Engineer: The target is a PadR family transcriptional regulator from Streptomyces sp. NBC_01455: MTNIRLTKPTIAVLEALLAATAEAPAWGLSICRDADLGPGTVYPILDRLAERGWVTSREETGPHPGRPPRRFYELTGAGRQQVKSALQVRRTRRFGMGLAGGAS

The starting binder is a nanobody, numbered sequentially along its chain: QVQLVESGGRLVQTGGSLRLSCAASGDTSTTYLMGWFRQAPGKEREFVAAIIWKRDKIYYADSVAGRFTISRDNAKNTVALQMNSLKPEDTAIYYCAALAKDPSGRWSDYWGQGTQVTVSS

This is the structural model for those sequences.
């Protein structure tokens, strides 16, 4: 089993998922917009995150006149903790280098 | 509101070519993305190709890369899908889709009625 690489596109998708709420849930095309990425990049990232248990999805069940049902994505509890830890490490390396002059 | 109208779907032979067109009307000023999805019988709708409108960046699904070409007409908010080297597995209803803001300013997806493409062996 391989670790998830936190490439810039993957981080952008994760940040879009962190920003989603019950009132503004994330779906495939909305994630594309929020991450500024195309569907050919976003959907494979979502598949990999789901395989690792970081993301779960559900199909829309309410009325959706004039369009197909959306698939809503959200971070799992475990995924949310792993994302926050990974983004904290990345933030420390970026900002800590300016303060400490090396890997922090 | 955005309204999408597809055209061009028909029956073609394996190895043949077909061009689909999609015209957008209504308030298209906030269009972020416009492109194509398809749905074969008994399968889920899948991504085919799209253009990020402001960046003019193009994306393809792996299954169609090299065979399909998406293009746009900047003046008309129109996208076309040129489909070459068609295979029976390309048989599907093809849907034009767009991501744009609705009247309340929220991002929404808009879809056409679909156009049937049938590729015979």
């Amino acid at each position: 089993m391989t670790n998830i690489r936190l490439t810039k596109p993957t981080i952008a998708v994760l940040e879009a998922l962190l920003a989603a709420t019950a009132e503004a849930p994330a779906w495939g095309l909305s994630i594309c917009r929020d991450a500024d990425l195309g569907p050919g990049t976003v959907y494979p990232i979502l598949d990999r995150l789901a395989e690792r248990g970081w993301v779960t999805s559900r199909e829309e069940t309410g009325p959706h006149p004039g369009r197909p049902p959306r698939r809503f994505y959200e971070l799992t509890g475990a995924g949310r903790q792993q994302v926050k830890s990974a983004l904290q490490v990345r933030r420390t390396r970026r900002f800590g280098m300016g303060l400490a002059g090396g890997a922090s | 509101q955005v309204q999408l109208v597809e055209s061009g779907g028909r029956l073609v032979q394996t190895g043949g070519s077909l061009r689909l067109s999609c015209a957008a009307s209504g308030d298209t000023s906030t269009t972020y993305l416009m492109g194509w999805f398809r749905q074969a019988p008994g399968k889920e709708r899948e991504f085919v190709a799209a253009i990020i409108w402001k960046r003019d960046k193009i994306y393809y699904a792996d299954s169609v890369a090299g065979r399909f070409t998406i293009s746009r007409d900047n003046a008309k908010n129109t996208v076309a899908l040129q489909m070459n080297s068609l295979k029976p597995e390309d048989t599907a209803i093809y849907y034009c889709a767009a991501l744009a803001k609705d009247p309340s300013g929220r991002w929404s997806d808009y879809w056409g009625q679909g156009t049937q493409v049938t590729v015979s062996s």

Where does it sit?

Analyst: Across target helices bearing L29, R33 and P39, and loops bearing D36, P68 and R70. All structures and outcomes here are computed, not measured.

Engineer: Rate R to D at binder position 55, in CDR2: helps, hurts or neutral?

Analyst: It is predicted to help, and becomes the current lead. R55's salt bridge to target D36 goes, but binder K54 takes it over, and binder D109 gains one to target R67. The benefit may come from this rearrangement, since D55 makes no lasting contact.

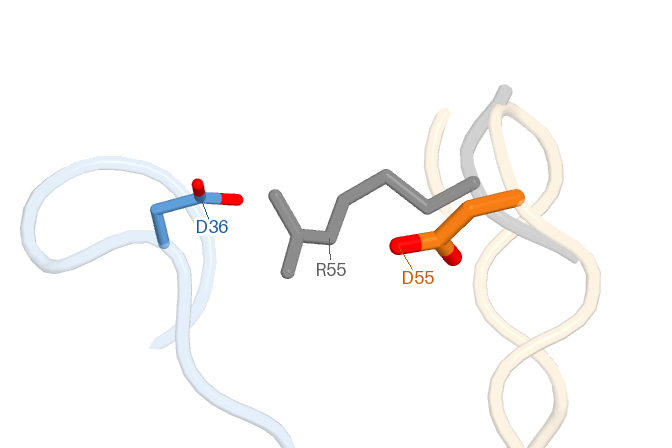
R to D at 55 near target D36, with the old side chain gray, the new orange and the target blue. The close-ups each come from a single predicted structure, whose polar contacts are dashed; some don't hold up in repeat predictions, and the text doesn't count them.

Engineer: What do W to Y at 107 and D to E at 109, in CDR3, do to the complex?

Analyst: They strengthen it in the prediction, and both carry forward. Y107 still rests against target R33. E109 trades salt bridges with target R67 and R70 for contact with W27, L29 and R70, and hydrogen bonds to the G28 and L29 backbone. Its extra length plausibly supplies the reach, though the mutations come together. Binder Y32 and K54 release target D36.

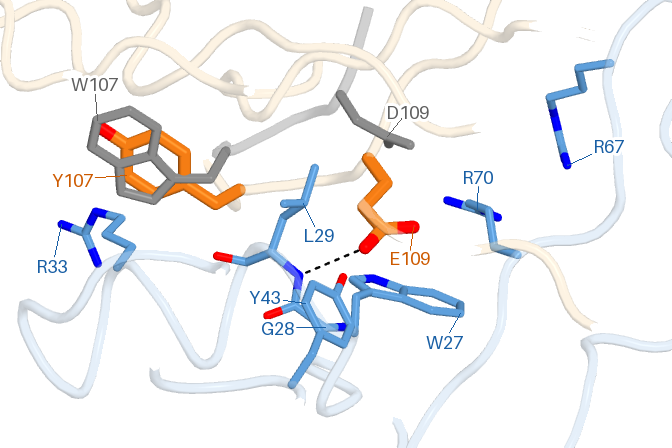
W to Y at 107 and D to E at 109, with target G28, L29, R33 and R70.

Engineer: With A to R at 50 and A to Y at 97, is the binder stronger or weaker?

Analyst: Much weaker, as predicted, with no reliable placement. A50 in CDR2 grazes target P39, and A97 in CDR3 grazes target L29. There may be no room for such bulk.

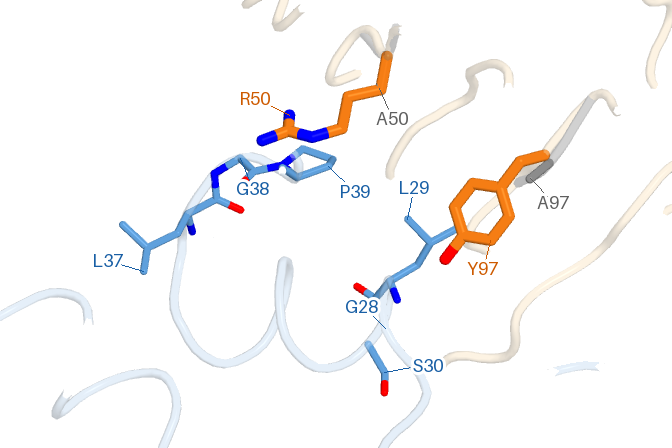
A to R at 50 and A to Y at 97, overlaid on the earlier pose near target L29 and P39.

Engineer: After A to S at 97 and A to Y at 98, how well does it bind?

Analyst: Far less well is the expectation, and the pose is uncertain. Both alanines only brush target L29. Added polarity or bulk could disturb that fit.

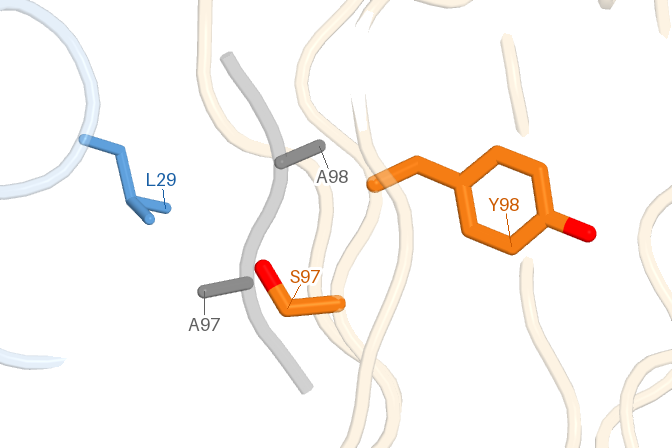
A to S at 97 and A to Y at 98, beside target L29.

Engineer: Should I order Y to Q at 32 with L to R at 33, in CDR1?

Analyst: Predicted binding is far worse, with no settled pose. Binder Y32 lies against target R33, and binder L33 against target L29 and P39. Putting charge on that nonpolar patch is a plausible cause, but it isn't isolated.

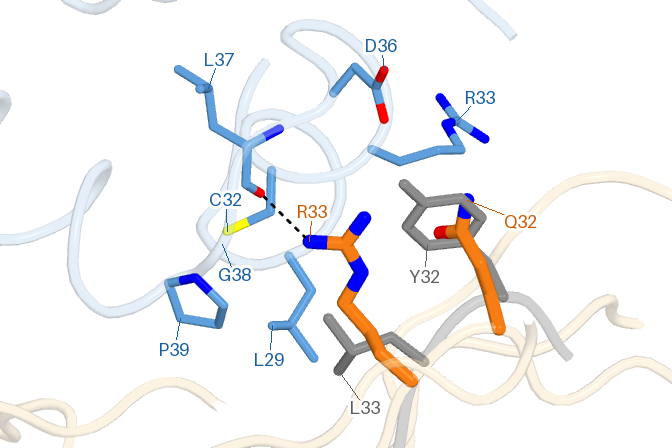
Y to Q at 32 and L to R at 33, with target L29, R33 and P39.

Engineer: Rate L to Y at 99 with E to M at 109.

Analyst: They are predicted to hurt badly, leaving no dependable pose. L99 in CDR3 nestles against target L29, S30 and R33, where tyrosine may crowd. Methionine also cannot reproduce E109's carboxylate bonds to the target backbone.

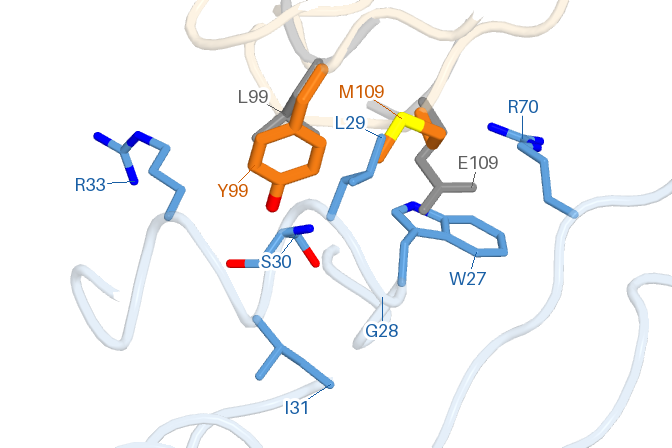
L to Y at 99 and E to M at 109, overlaid on the earlier pose near target G28, L29 and R33.

Engineer: What does Y to E at 32 do to the complex?

Analyst: It greatly weakens the modelled complex. E32 keeps contact with target R33 and adds a salt bridge, and binder K54 regains target D36, but binder E44 loses its bridge to target R71. The new charge pair apparently cannot replace an aromatic ring.

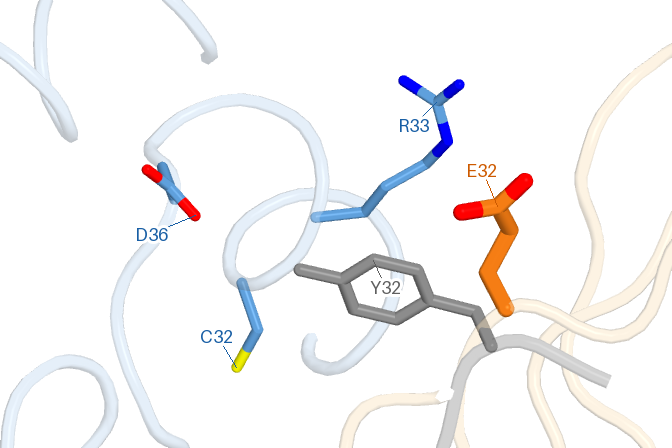
Y to E at 32, with target C32, R33 and D36.

Engineer: Stronger or weaker with Y to I at 59 and E to L at 109?

Analyst: Much weaker by prediction, without a trustworthy pose. The mutant gives up the CDR2 ring covering target G38 and P39, and the carboxylate holding the G28 and L29 backbone. Either loss could matter.

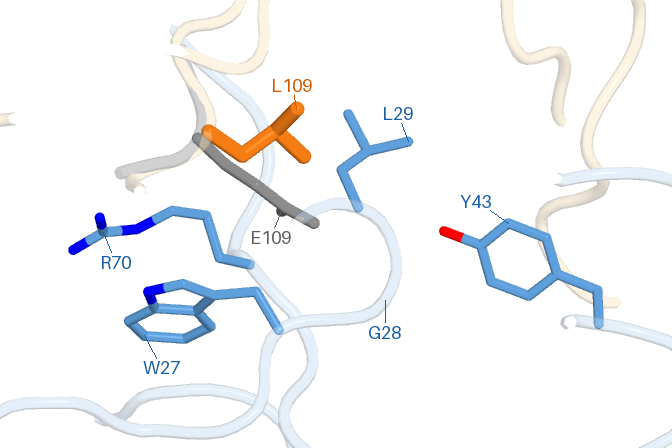
E to L at 109, overlaid on the earlier pose near target G28, L29 and R70.

Engineer: How does it bind after Y to F at 59 and A to V at 97?

Analyst: Far less well, the prediction says. F59 still covers target G38 and P39, and V97 meets target L29 more fully. But binder E109 loses its backbone bonds and binder L99 leaves target S30, so valine may be nudging CDR3 aside.

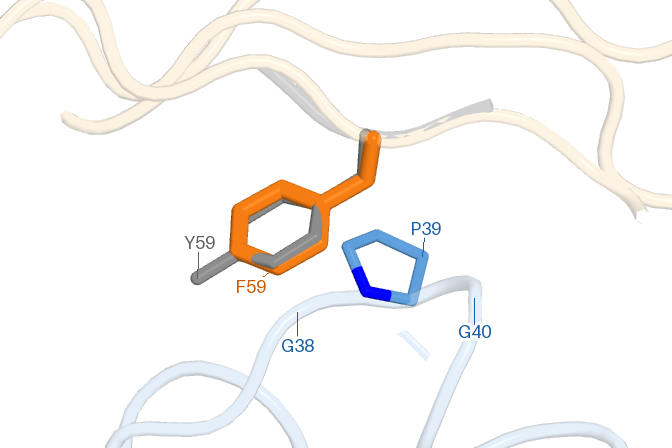
Y to F at 59, with target G38, P39 and G40.

Engineer: Is I to R at 52 with S to T at 108 worth ordering?

Analyst: Predicted binding improves, making this mutant the current lead. In CDR2, I52 has no persistent contact, whereas R52 forms a salt bridge with target D36. In CDR3, T108 keeps serine's hydrogen bond to target R70 and adds one to W27. Either could contribute.

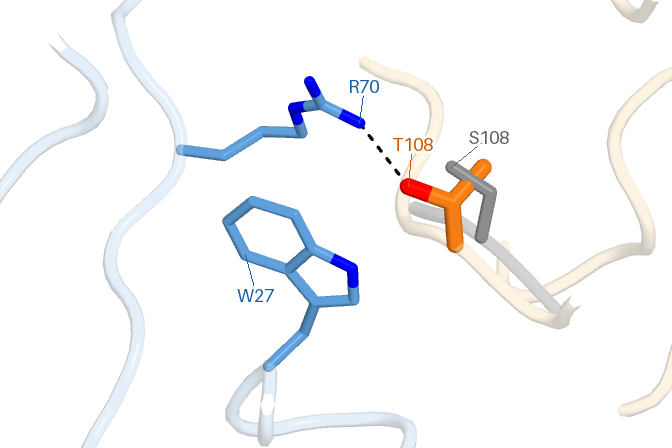
S to T at 108, with target W27 and R70.

Engineer: Rate L to I at 99.

Analyst: It is predicted to hurt. Isoleucine retains target L29 and S30 but misses R33, perhaps because it branches closer to the backbone. Binder L33 loses target L29 and binder R106 its bond to target E23, though binder Y32 gains one to target D36.

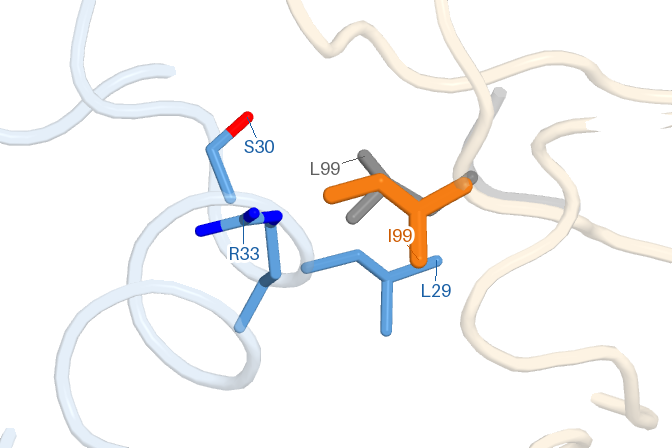
L to I at 99, with target L29, S30 and R33.

Engineer: What does Y to W at 32 do to the complex?

Analyst: Nothing notable to its predicted strength, so Y32 stays. Tryptophan keeps target R33 and also reaches C32, suggesting either ring serves.

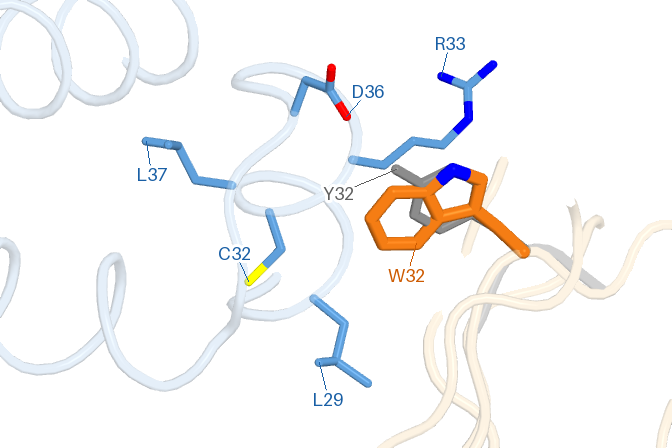
Y to W at 32, with target C32 and R33.

Engineer: Stronger or weaker with R to N at 106, in CDR3?

Analyst: Neither; predicted binding is comparable, and R106 stays. Arginine touches target E23 and A24 and bonds to the E23 backbone, while asparagine only skims E23. This edge seems to contribute little.

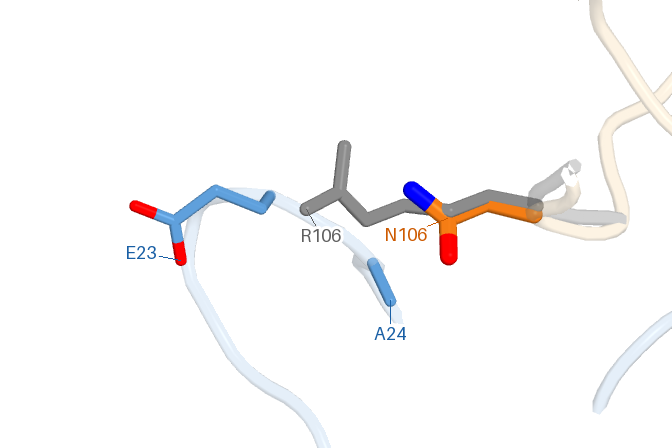
R to N at 106, with target E23 and A24.

Engineer: How does it bind after T to S at 108 and E to D at 109?

Analyst: Much less well, by prediction. S108 loses the bond to target W27. D109 forms salt bridges with target R67 and R70 but forfeits the G28 and L29 backbone bonds. Binder L33, Y95 and L99 also lose contacts, suggesting a wider shift.

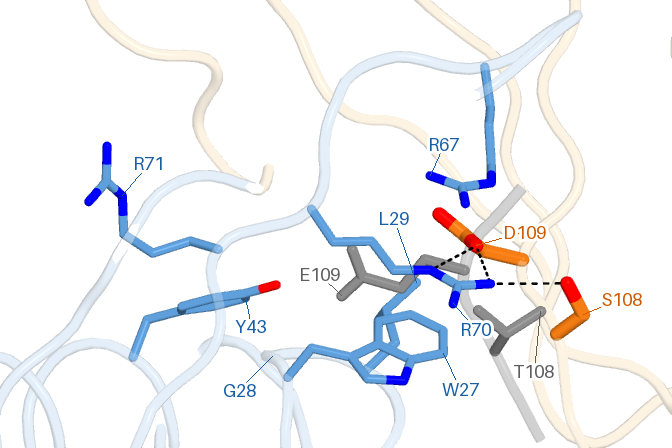
T to S at 108 and E to D at 109, with target W27, G28, L29, R67 and R70.

Engineer: Should I order Y to W at 32 with E to D at 109?

Analyst: Predicted binding drops. W32 again touches target C32 and R33, and D109 again exchanges backbone bonds for salt bridges. Since W32 alone is neutral, the shorter acid is the likely cause.

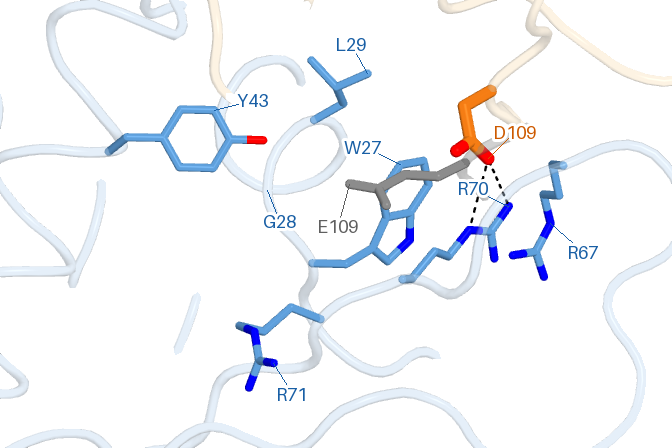
E to D at 109, with target G28, L29, R67 and R70.

Engineer: Rate Y to I at 32 with Y to F at 59.

Analyst: They are predicted to hurt. I32 still touches target R33, and F59 still covers target G38 and P39, so the contacts don't explain the drop.

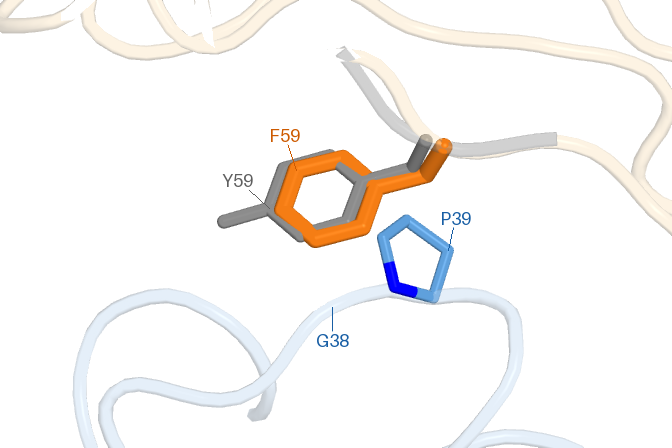
Y to F at 59, with target G38 and P39.

Engineer: What do Y to H at 59 and Y to H at 107 do to the complex?

Analyst: They weaken it greatly in the prediction. Both keep their partners, and H107 adds a hydrogen bond to target R33. Yet binder L33 loses target L29, L99 loses target S30, and T108 loses its bond to target W27. Smaller, more polar rings may support the interface less well.

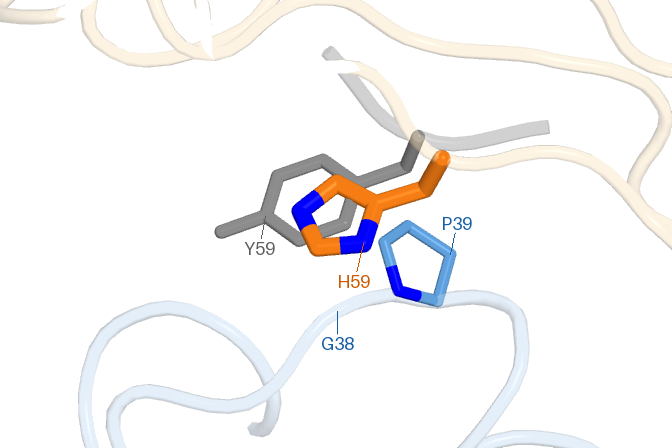
Y to H at 59, with target G38 and P39.

Engineer: Which design comes out best?

Analyst: The one carrying R52, D55, Y107, T108 and E109, predicted to bind far better than the start, with a confident interface: QVQLVESGGRLVQTGGSLRLSCAASGDTSTTYLMGWFRQAPGKEREFVAAIRWKDDKIYYADSVAGRFTISRDNAKNTVALQMNSLKPEDTAIYYCAALAKDPSGRYTEYWGQGTQVTVSS

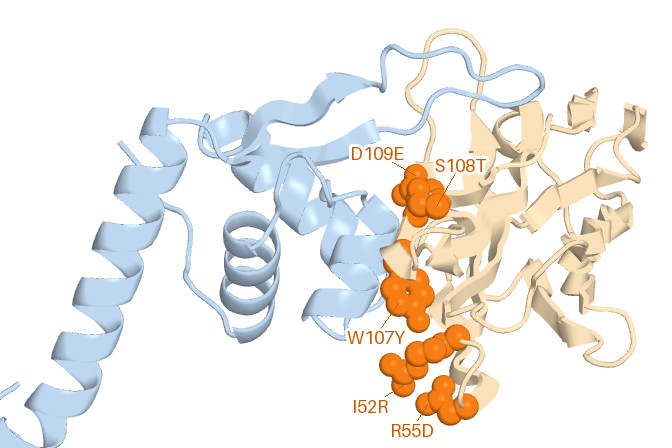
The final complex, with the target pale blue, the binder pale orange and changed side chains as orange spheres.

Engineer: What does this target want from a binder?

Analyst: The predictions favor nonpolar cover for target L29 and P39, from binder L33, F37, F47, Y59 and L99, with aromatic rings at binder 32 and 107 against target R33. Framework R45, Y95 and W111 meet the target loop around P68. Glutamate is preferred at 109, where it reaches the target's G28 and L29 backbone. Binder R52 for target D36 and T108 for target W27 and R70 are favored as a pair, while 106 looks tolerant.

They disfavor an acid at binder 32, isoleucine at 99 and a shorter or nonpolar residue at 109. Mutants enlarging the alanines at 50, 97 or 98, or replacing Y59, also fare poorly, though always with more than one mutation. An added salt bridge is no guarantee of better predicted binding.